# Mutational analysis of a minibinder against a 4'-phosphopantetheinyl transferase superfamily protein

The target was a 4'-phosphopantetheinyl transferase superfamily protein from Muribaculaceae.

Target sequence: MKVFEISGIMVGVDTYTPAEKQLKRNDCERMAVLRVLCRLTGLNITDICHNADGSPFLKDMPLNISISHCRTHVAVAVSSLQNNFGLDIENFRIQLYKVKDKFLSKNGQSVWNTDNLMLLRAWTIMEATYKAVRIKGIDICNDIVMVPDNDNKMFENNIETLCGTSHVNGCIHNLSFNSMAITPETVVSIVFKS

Starting binder sequence: DEEEVEITLTLTRNVDDDDDDDDDDDNSFTFRLRLNGEDFTDTIPADDDDEEDDFDFALHLFKKLVKSFFPVDDDVIEEIEELAISLFRNQ

Predicted starting complex, target first:
Amino acid sequence: MKVFEISGIMVGVDTYTPAEKQLKRNDCERMAVLRVLCRLTGLNITDICHNADGSPFLKDMPLNISISHCRTHVAVAVSSLQNNFGLDIENFRIQLYKVKDKFLSKNGQSVWNTDNLMLLRAWTIMEATYKAVRIKGIDICNDIVMVPDNDNKMFENNIETLCGTSHVNGCIHNLSFNSMAITPETVVSIVFKS
Amino acid sequence: DEEEVEITLTLTRNVDDDDDDDDDDDNSFTFRLRLNGEDFTDTIPADDDDEEDDFDFALHLFKKLVKSFFPVDDDVIEEIEELAISLFRNQ
Repeated sequence: MKVFEISGIMVGVDTYTPAEKQLKRNDCERMAVLRVLCRLTGLNITDICHNADGSPFLKDMPLNISISHCRTHVAVAVSSLQNNFGLDIENFRIQLYKVKDKFLSKNGQSVWNTDNLMLLRAWTIMEATYKAVRIKGIDICNDIVMVPDNDNKMFENNIETLCGTSHVNGCIHNLSFNSMAITPETVVSIVFKS
Repeated sequence: DEEEVEITLTLTRNVDDDDDDDDDDDNSFTFRLRLNGEDFTDTIPADDDDEEDDFDFALHLFKKLVKSFFPVDDDVIEEIEELAISLFRNQ
């Protein structure tokens, strides 16, 4: 399991265990999420609730959470300090090039449609930004503008991280992102209040 | 919670019968959603390698676009997803 701490948010990322892979997909993902959540918190958490907007929460606990999973990995973020954050993990797929016009403006494409990894970062940052704000009726293509910090990337612990800001129409918070390439084809991105 | 939601969904698999030898064959899925009297239609390109995987991605993106366009709860999105899967399997 890889663990990151960003702005008072603890993030855990892991692959599925052999036992989890034997389960049906929904059960596999649920078991993996609970395992990572329990390891991050040191608590015995057996159930995750959902708000009407689909966001997860822990009943009767002073912890805010965000959850994401893809074919190869599960990711969980927890914080007792803030609730304006969102997490997304995805594996690269070629279809992202075919649908870029649905989630990136033409100006956004000049920044983010430069290679497989950058396009995947854009997708995960957009998803994480949406989860951090959950504004109804938002136009993901035009109302979310993701701006990397001076095109600089950090390389630490064999993980390439791209940092920047998310500008969201209708949002009063300043939002930052960290987009972490945990493999050449898998990115976890977190968006948080700065 | 007592509010009824009216959902109508049509799924069309578009197949490009292109007579060019170009490698740019763009198959797609068109989703036509009517949600409480409002229409939303979108067409999502597919890759042809695996029709089920292409459909799964197209449905995931369509769900995201619906959430962005309509301020709806997850129960509504789940019903749209179940309808779309049923329509796909009946083609």

Every structure and binding outcome described here was predicted by computation rather than measured.

## Asp42Glu and Asp47His

Under Asp42Glu and Asp47His, predicted affinity fell far below that of the starting sequence, the initial working design. Binder Asp42, in strand 3, had formed a salt bridge with target Lys102. Asp47, in the following loop, had paired with target Lys98 and rested against Ile94 and Gln95. The mutant could not be placed reliably on the target. Lengthening one acid or removing the other may have disrupted the lysine pairings.

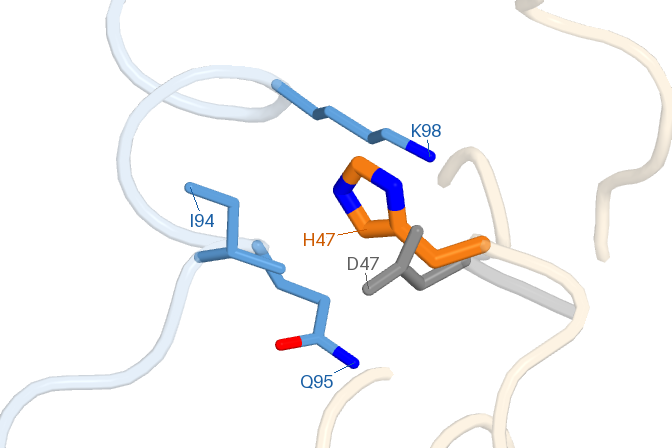
Asp47His overlaid on the earlier pose, with the old side chain in gray, the new one in orange, and target Ile94, Gln95 and Lys98 in blue. Throughout, dashed lines are the polar contacts of just the one model drawn; a bond that most other predictions lack is treated as absent in the text.

## Phe57Tyr and Leu61Ala

Binding after Phe57Tyr and Leu61Ala was predicted to be weaker. In binder helix 1, Phe57 had lain against target Arg93, Gln95, Leu96 and Val99, and Leu61 against Val99 and Trp123. No dependable complex emerged. The added hydroxyl, the smaller side chain or both may have suited this largely nonpolar patch poorly.

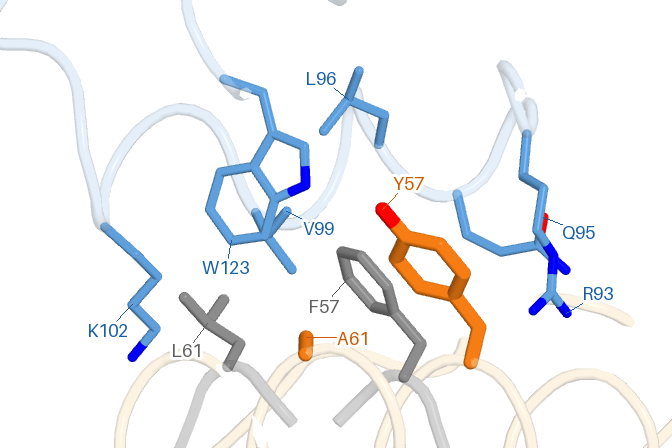
Phe57Tyr and Leu61Ala with target Arg93, Gln95, Leu96, Val99 and Trp123.

## Leu61Gly

Introducing Leu61Gly greatly lowered predicted binding and left the binder's position uncertain. Glycine offered no side chain to cover target Val99 and Trp123, and its flexibility may also have destabilized helix 1.

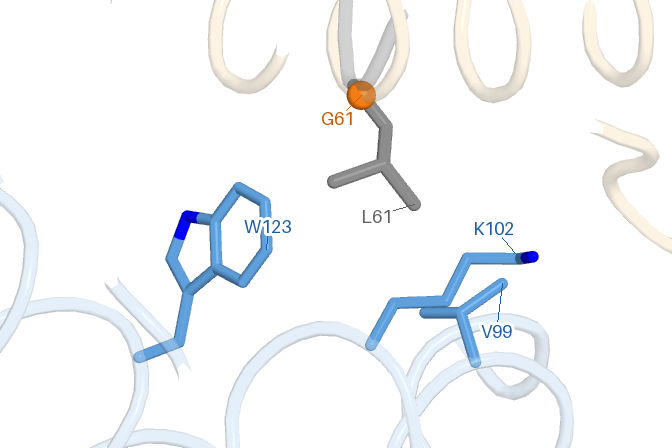
Leu61Gly overlaid on the earlier pose, with target Val99, Lys102 and Trp123.

## His60Ile and Asp74Lys

Relative to the working design, His60Ile and Asp74Lys severely weakened the modelled association. Binder His60, in helix 1, had hydrogen-bonded to target Glu127, while Asp74, in helix 2, had contacted target Gly54. Isoleucine's side chain could not supply that bond, and lysine reversed a charge, but without a trustworthy pose neither could be singled out.

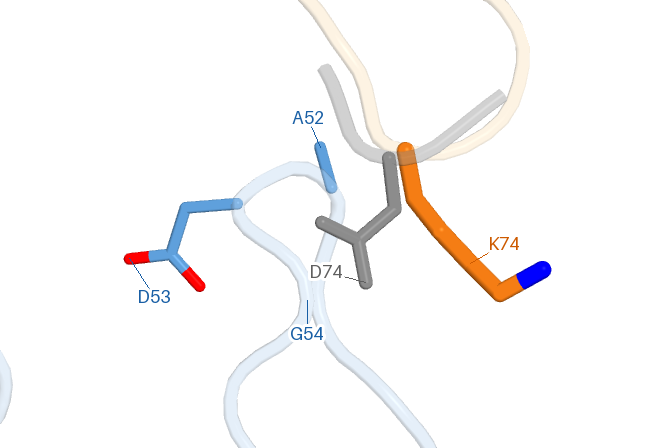
Asp74Lys overlaid on the earlier pose, with target Ala52, Asp53 and Gly54.

## Asp54Tyr

The computed verdict on Asp54Tyr was that binding worsened. Binder Asp54, in helix 1, had hydrogen-bonded to target Gln95. The mutant's placement was unresolved, but a bulky, neutral ring was plausibly a poor substitute for a short acid at this polar contact.

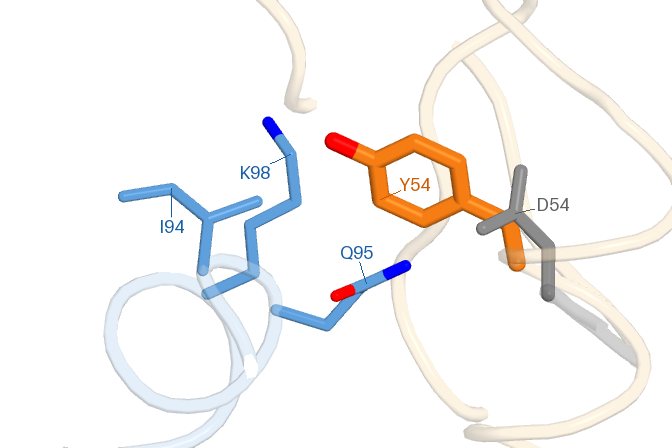
Asp54Tyr with target Ile94, Gln95 and Lys98.

## Ser68Ala

Under Ser68Ala, predicted affinity dropped sharply, and no reliable binding mode was found. Binder Ser68, in helix 1, had only grazed target Gly137, Ile138 and Ile140. These light contacts did not explain so large a loss.

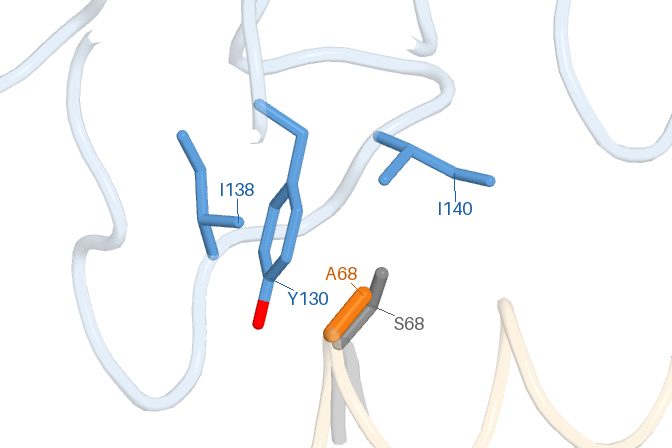
Ser68Ala overlaid on the earlier pose, with target Tyr130, Ile138 and Ile140.

## Ala46Ile and Phe57Tyr

Modelled binding after Ala46Ile and Phe57Tyr was much weaker, with no well-defined pose. Binder loop residue Ala46 had hydrogen-bonded through its backbone to target Lys98, an arrangement that branched isoleucine might have distorted. Tyr57 again added a hydroxyl where phenylalanine had met target Leu96 and Val99, although its separate effect remained unknown.

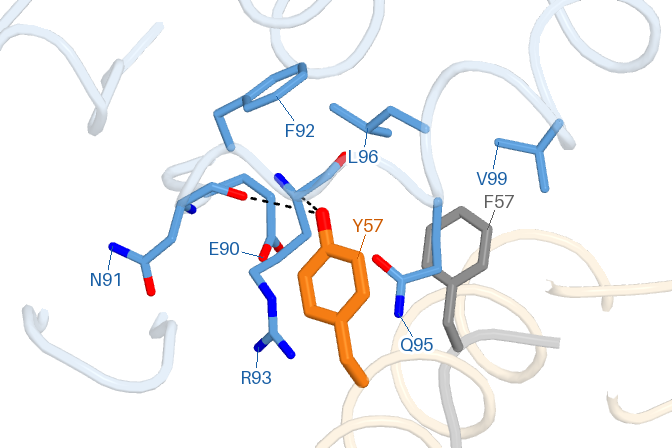
Phe57Tyr with target residues including Glu90, Arg93, Leu96 and Val99.

## Asp42Asn, Leu65Tyr and Phe69Leu

Introducing Asp42Asn, Leu65Tyr and Phe69Leu lowered predicted binding drastically. Asn42 lacked the charge that had paired with target Lys102. In binder helix 1, Leu65 had brushed target Lys102 and Ile140, and Phe69 had brushed Gly137 and Ile138. The lost charge was one possible cause, but the complex was too uncertain to interpret.

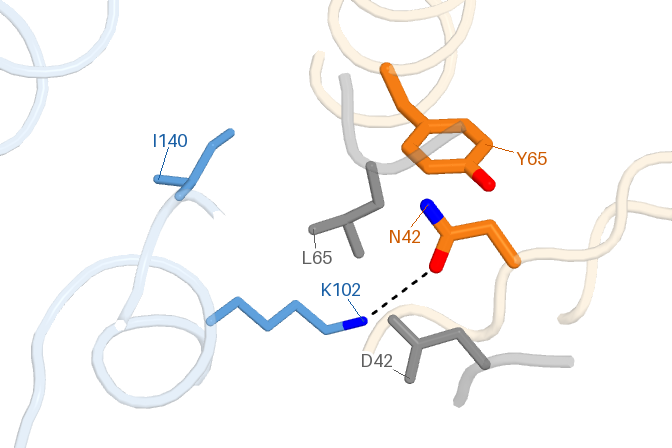
Asp42Asn and Leu65Tyr with target Lys102 and Ile140.

## Ser68Val

Relative to the working design, Ser68Val weakened the predicted association, though less than alanine had. Despite the nearby target Ile138 and Ile140, a more hydrophobic side chain gave no credible pose. Both replacements removed the serine hydroxyl, suggesting a role for it that the contacts did not reveal.

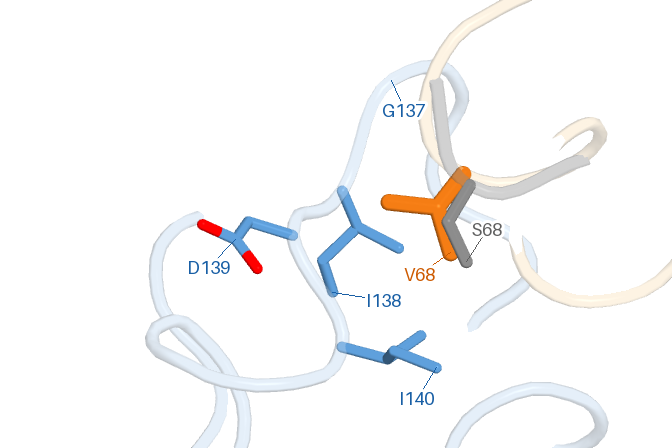
Ser68Val overlaid on the earlier pose, with target Gly137, Ile138, Asp139 and Ile140.

## Ile44Ala and Leu61Met

With Ile44Ala and Leu61Met in the binder, predicted binding worsened. Ala44, in strand 3, lost isoleucine's faint contacts with target Val99 and Lys102, whereas Met61 still covered Val99 and Trp123. The binder shifted: its Asp56 paired with target Arg93 and its Phe69 met target Tyr130, but its Lys64 lost a salt bridge to target Glu127. The gains apparently did not offset the losses, and the starting sequence remained the working design.

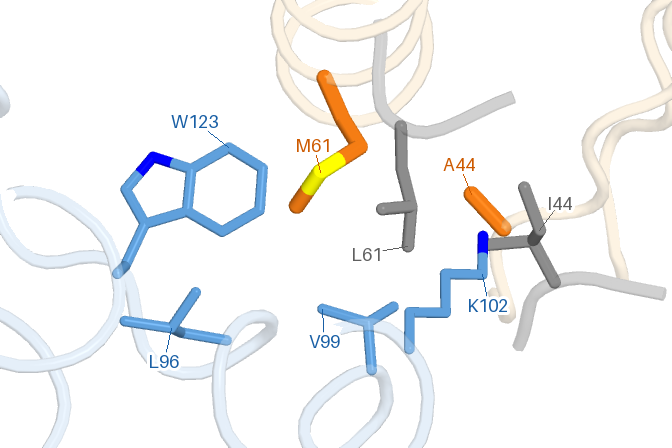
Leu61Met and Ile44Ala with target Leu96, Val99, Lys102 and Trp123.

## Lys67Asp

Under Lys67Asp, predicted affinity rose sharply. In binder helix 1, Lys67 had only skimmed target Tyr130 and Gly137. Asp67 hydrogen-bonded to Tyr130 and the Gly137 backbone and formed a salt bridge with target Lys136, so the charge reversal probably turned repulsion into attraction. Binder Lys64 also settled against target Tyr130 and Ile140, and binder Val72 gained a backbone hydrogen bond to Lys136. This mutant became the working design.

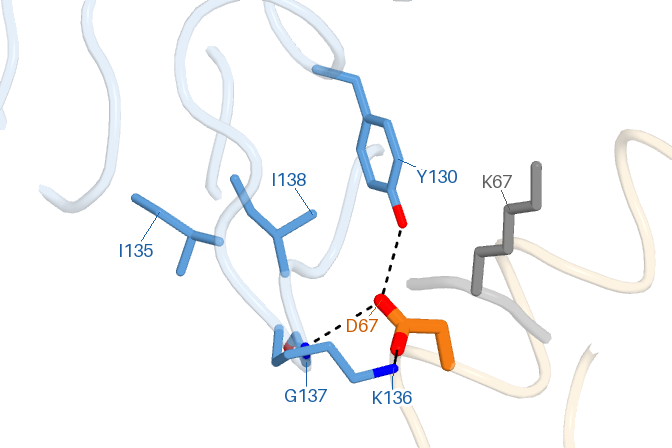
Lys67Asp with target Tyr130, Lys136 and Gly137.

## Thr43Trp

Binding after Thr43Trp was predicted to be far weaker, and the mutation was discarded. Binder Thr43, in strand 3, had made a backbone hydrogen bond to target Lys102. Tryptophan could in principle keep such a bond, so its bulk may have disturbed the strand, although no reliable structure was available to show this.

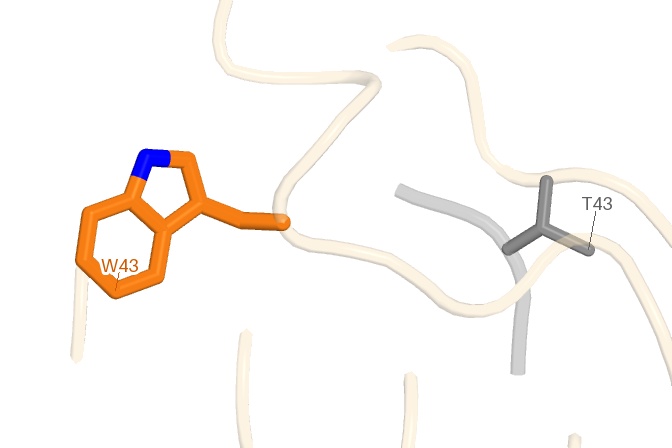
Thr43Trp overlaid on the earlier pose, with no target residue close enough to draw.

## Lys64Arg and Pro71Ala

Introducing Lys64Arg and Pro71Ala raised predicted binding, and both were carried forward. Arg64, in helix 1, kept the salt bridge to target Glu127 and the packing against Tyr130 and Ile140, but lost contact with Met126. Its flat, charged tip may have suited this mixed acidic and aromatic site. Loop residue Pro71 no longer contacted the target consistently, whereas Ala71 lightly touched target Gly137. Binder Asp53 gained a salt bridge to target Arg25, and binder Asp67 packed against target Lys136, which lost its bond to binder Val72. Neither mutation could be credited alone.

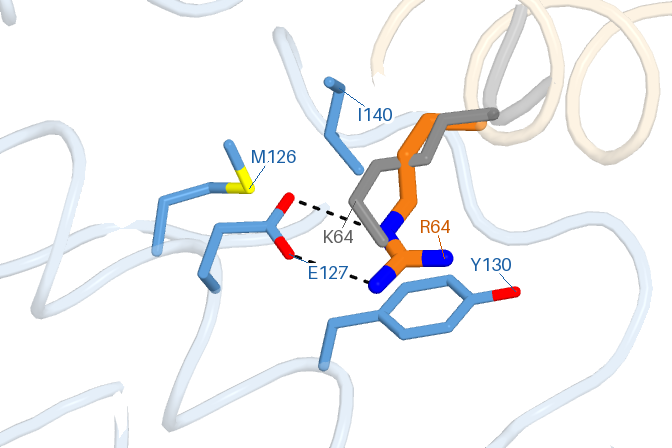
Lys64Arg with target Met126, Glu127, Tyr130 and Ile140.

## Ala46Gln, His60Thr and Ile77Ala

Relative to the working design, Ala46Gln, His60Thr and Ile77Ala strengthened the modelled association, and all three were retained. In the binder loop, Ala46 had by now only grazed target Gln95, and Gln46 added a slight contact with Lys98. Thr60 gave up histidine's hydrogen bond to target Glu127 and most of its packing against Trp123 and Glu127, so that bond appeared dispensable here. Position 77, in helix 2, made no consistent target contact before or after. Binder Glu52 came to rest against target Arg25, but the contacts did not clearly explain the improvement.

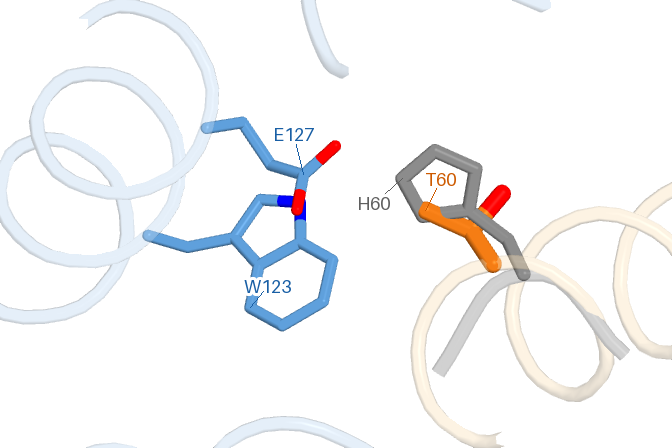
His60Thr with target Trp123 and Glu127.

## Glu51Leu and Val72Ile

The computed verdict on Glu51Leu and Val72Ile was that binding held roughly steady, and neither was kept. Position 51, in helix 1, had no persistent target contact in either form, and loop residue Ile72 touched target Lys136 as lightly as valine had. Binder Glu52 gained a salt bridge to target Arg25 while binder Asp47 lost a hydrogen bond to the target Ile94 backbone, changes that may have cancelled out.

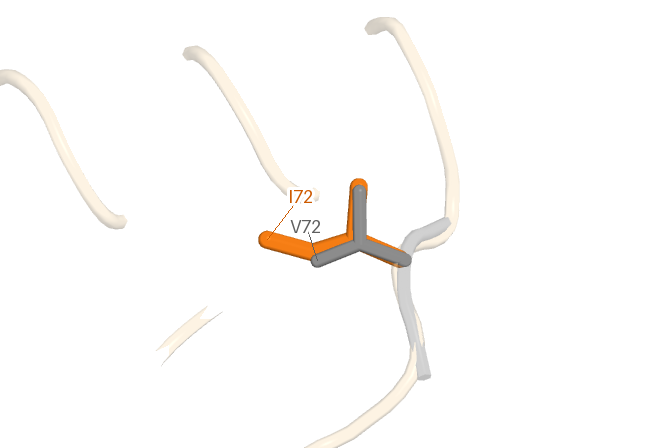
Val72Ile, with no target residue close enough to draw.

## Final design and predicted preferences

The best design combined Ala46Gln, His60Thr, Lys64Arg, Lys67Asp, Pro71Ala and Ile77Ala. Its interface was confidently modelled, and its predicted binding far exceeded that of the starting sequence.

Final binder sequence: DEEEVEITLTLTRNVDDDDDDDDDDDNSFTFRLRLNGEDFTDTIPQDDDDEEDDFDFALTLFKRLVDSFFAVDDDVAEEIEELAISLFRNQ

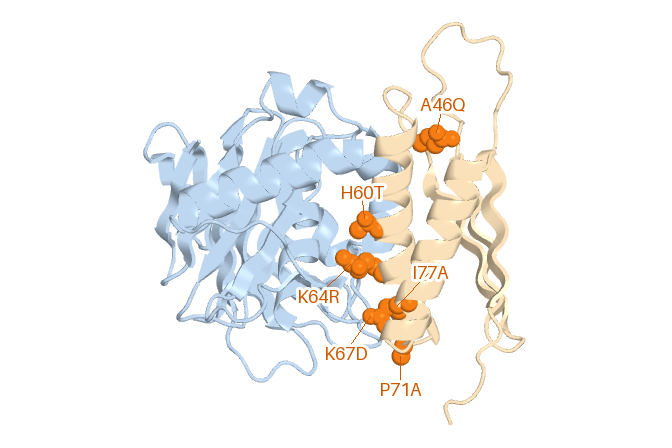
The final complex, with the target in pale blue, the binder in pale orange and the mutated side chains as orange spheres.

The predictions favored acidic binder residues facing the target's basic side chains. The clearest case was Asp67, which engaged target Tyr130, Lys136 and Gly137. In the final model, binder Asp42 paired with target Lys102, Asp73 with Lys136, Asp53 and Asp54 with Arg93, and Asp50, Asp53 and Asp56 with Arg25. Target Glu127 instead suited a long basic side chain at binder position 64.

Between these charges, the models favored hydrophobic binder Phe57 and Leu61 against target Val99 and Trp123, with binder Thr43, Pro45 and Asp47 hydrogen-bonding along the target's Ile94–Lys102 stretch. Single mutants argued against glycine at binder position 61, large aromatics at 43 or 54, and small nonpolar replacements for Ser68. Evidence against replacing Asp42, Asp47 or Phe57 came only from combined mutations and was less certain.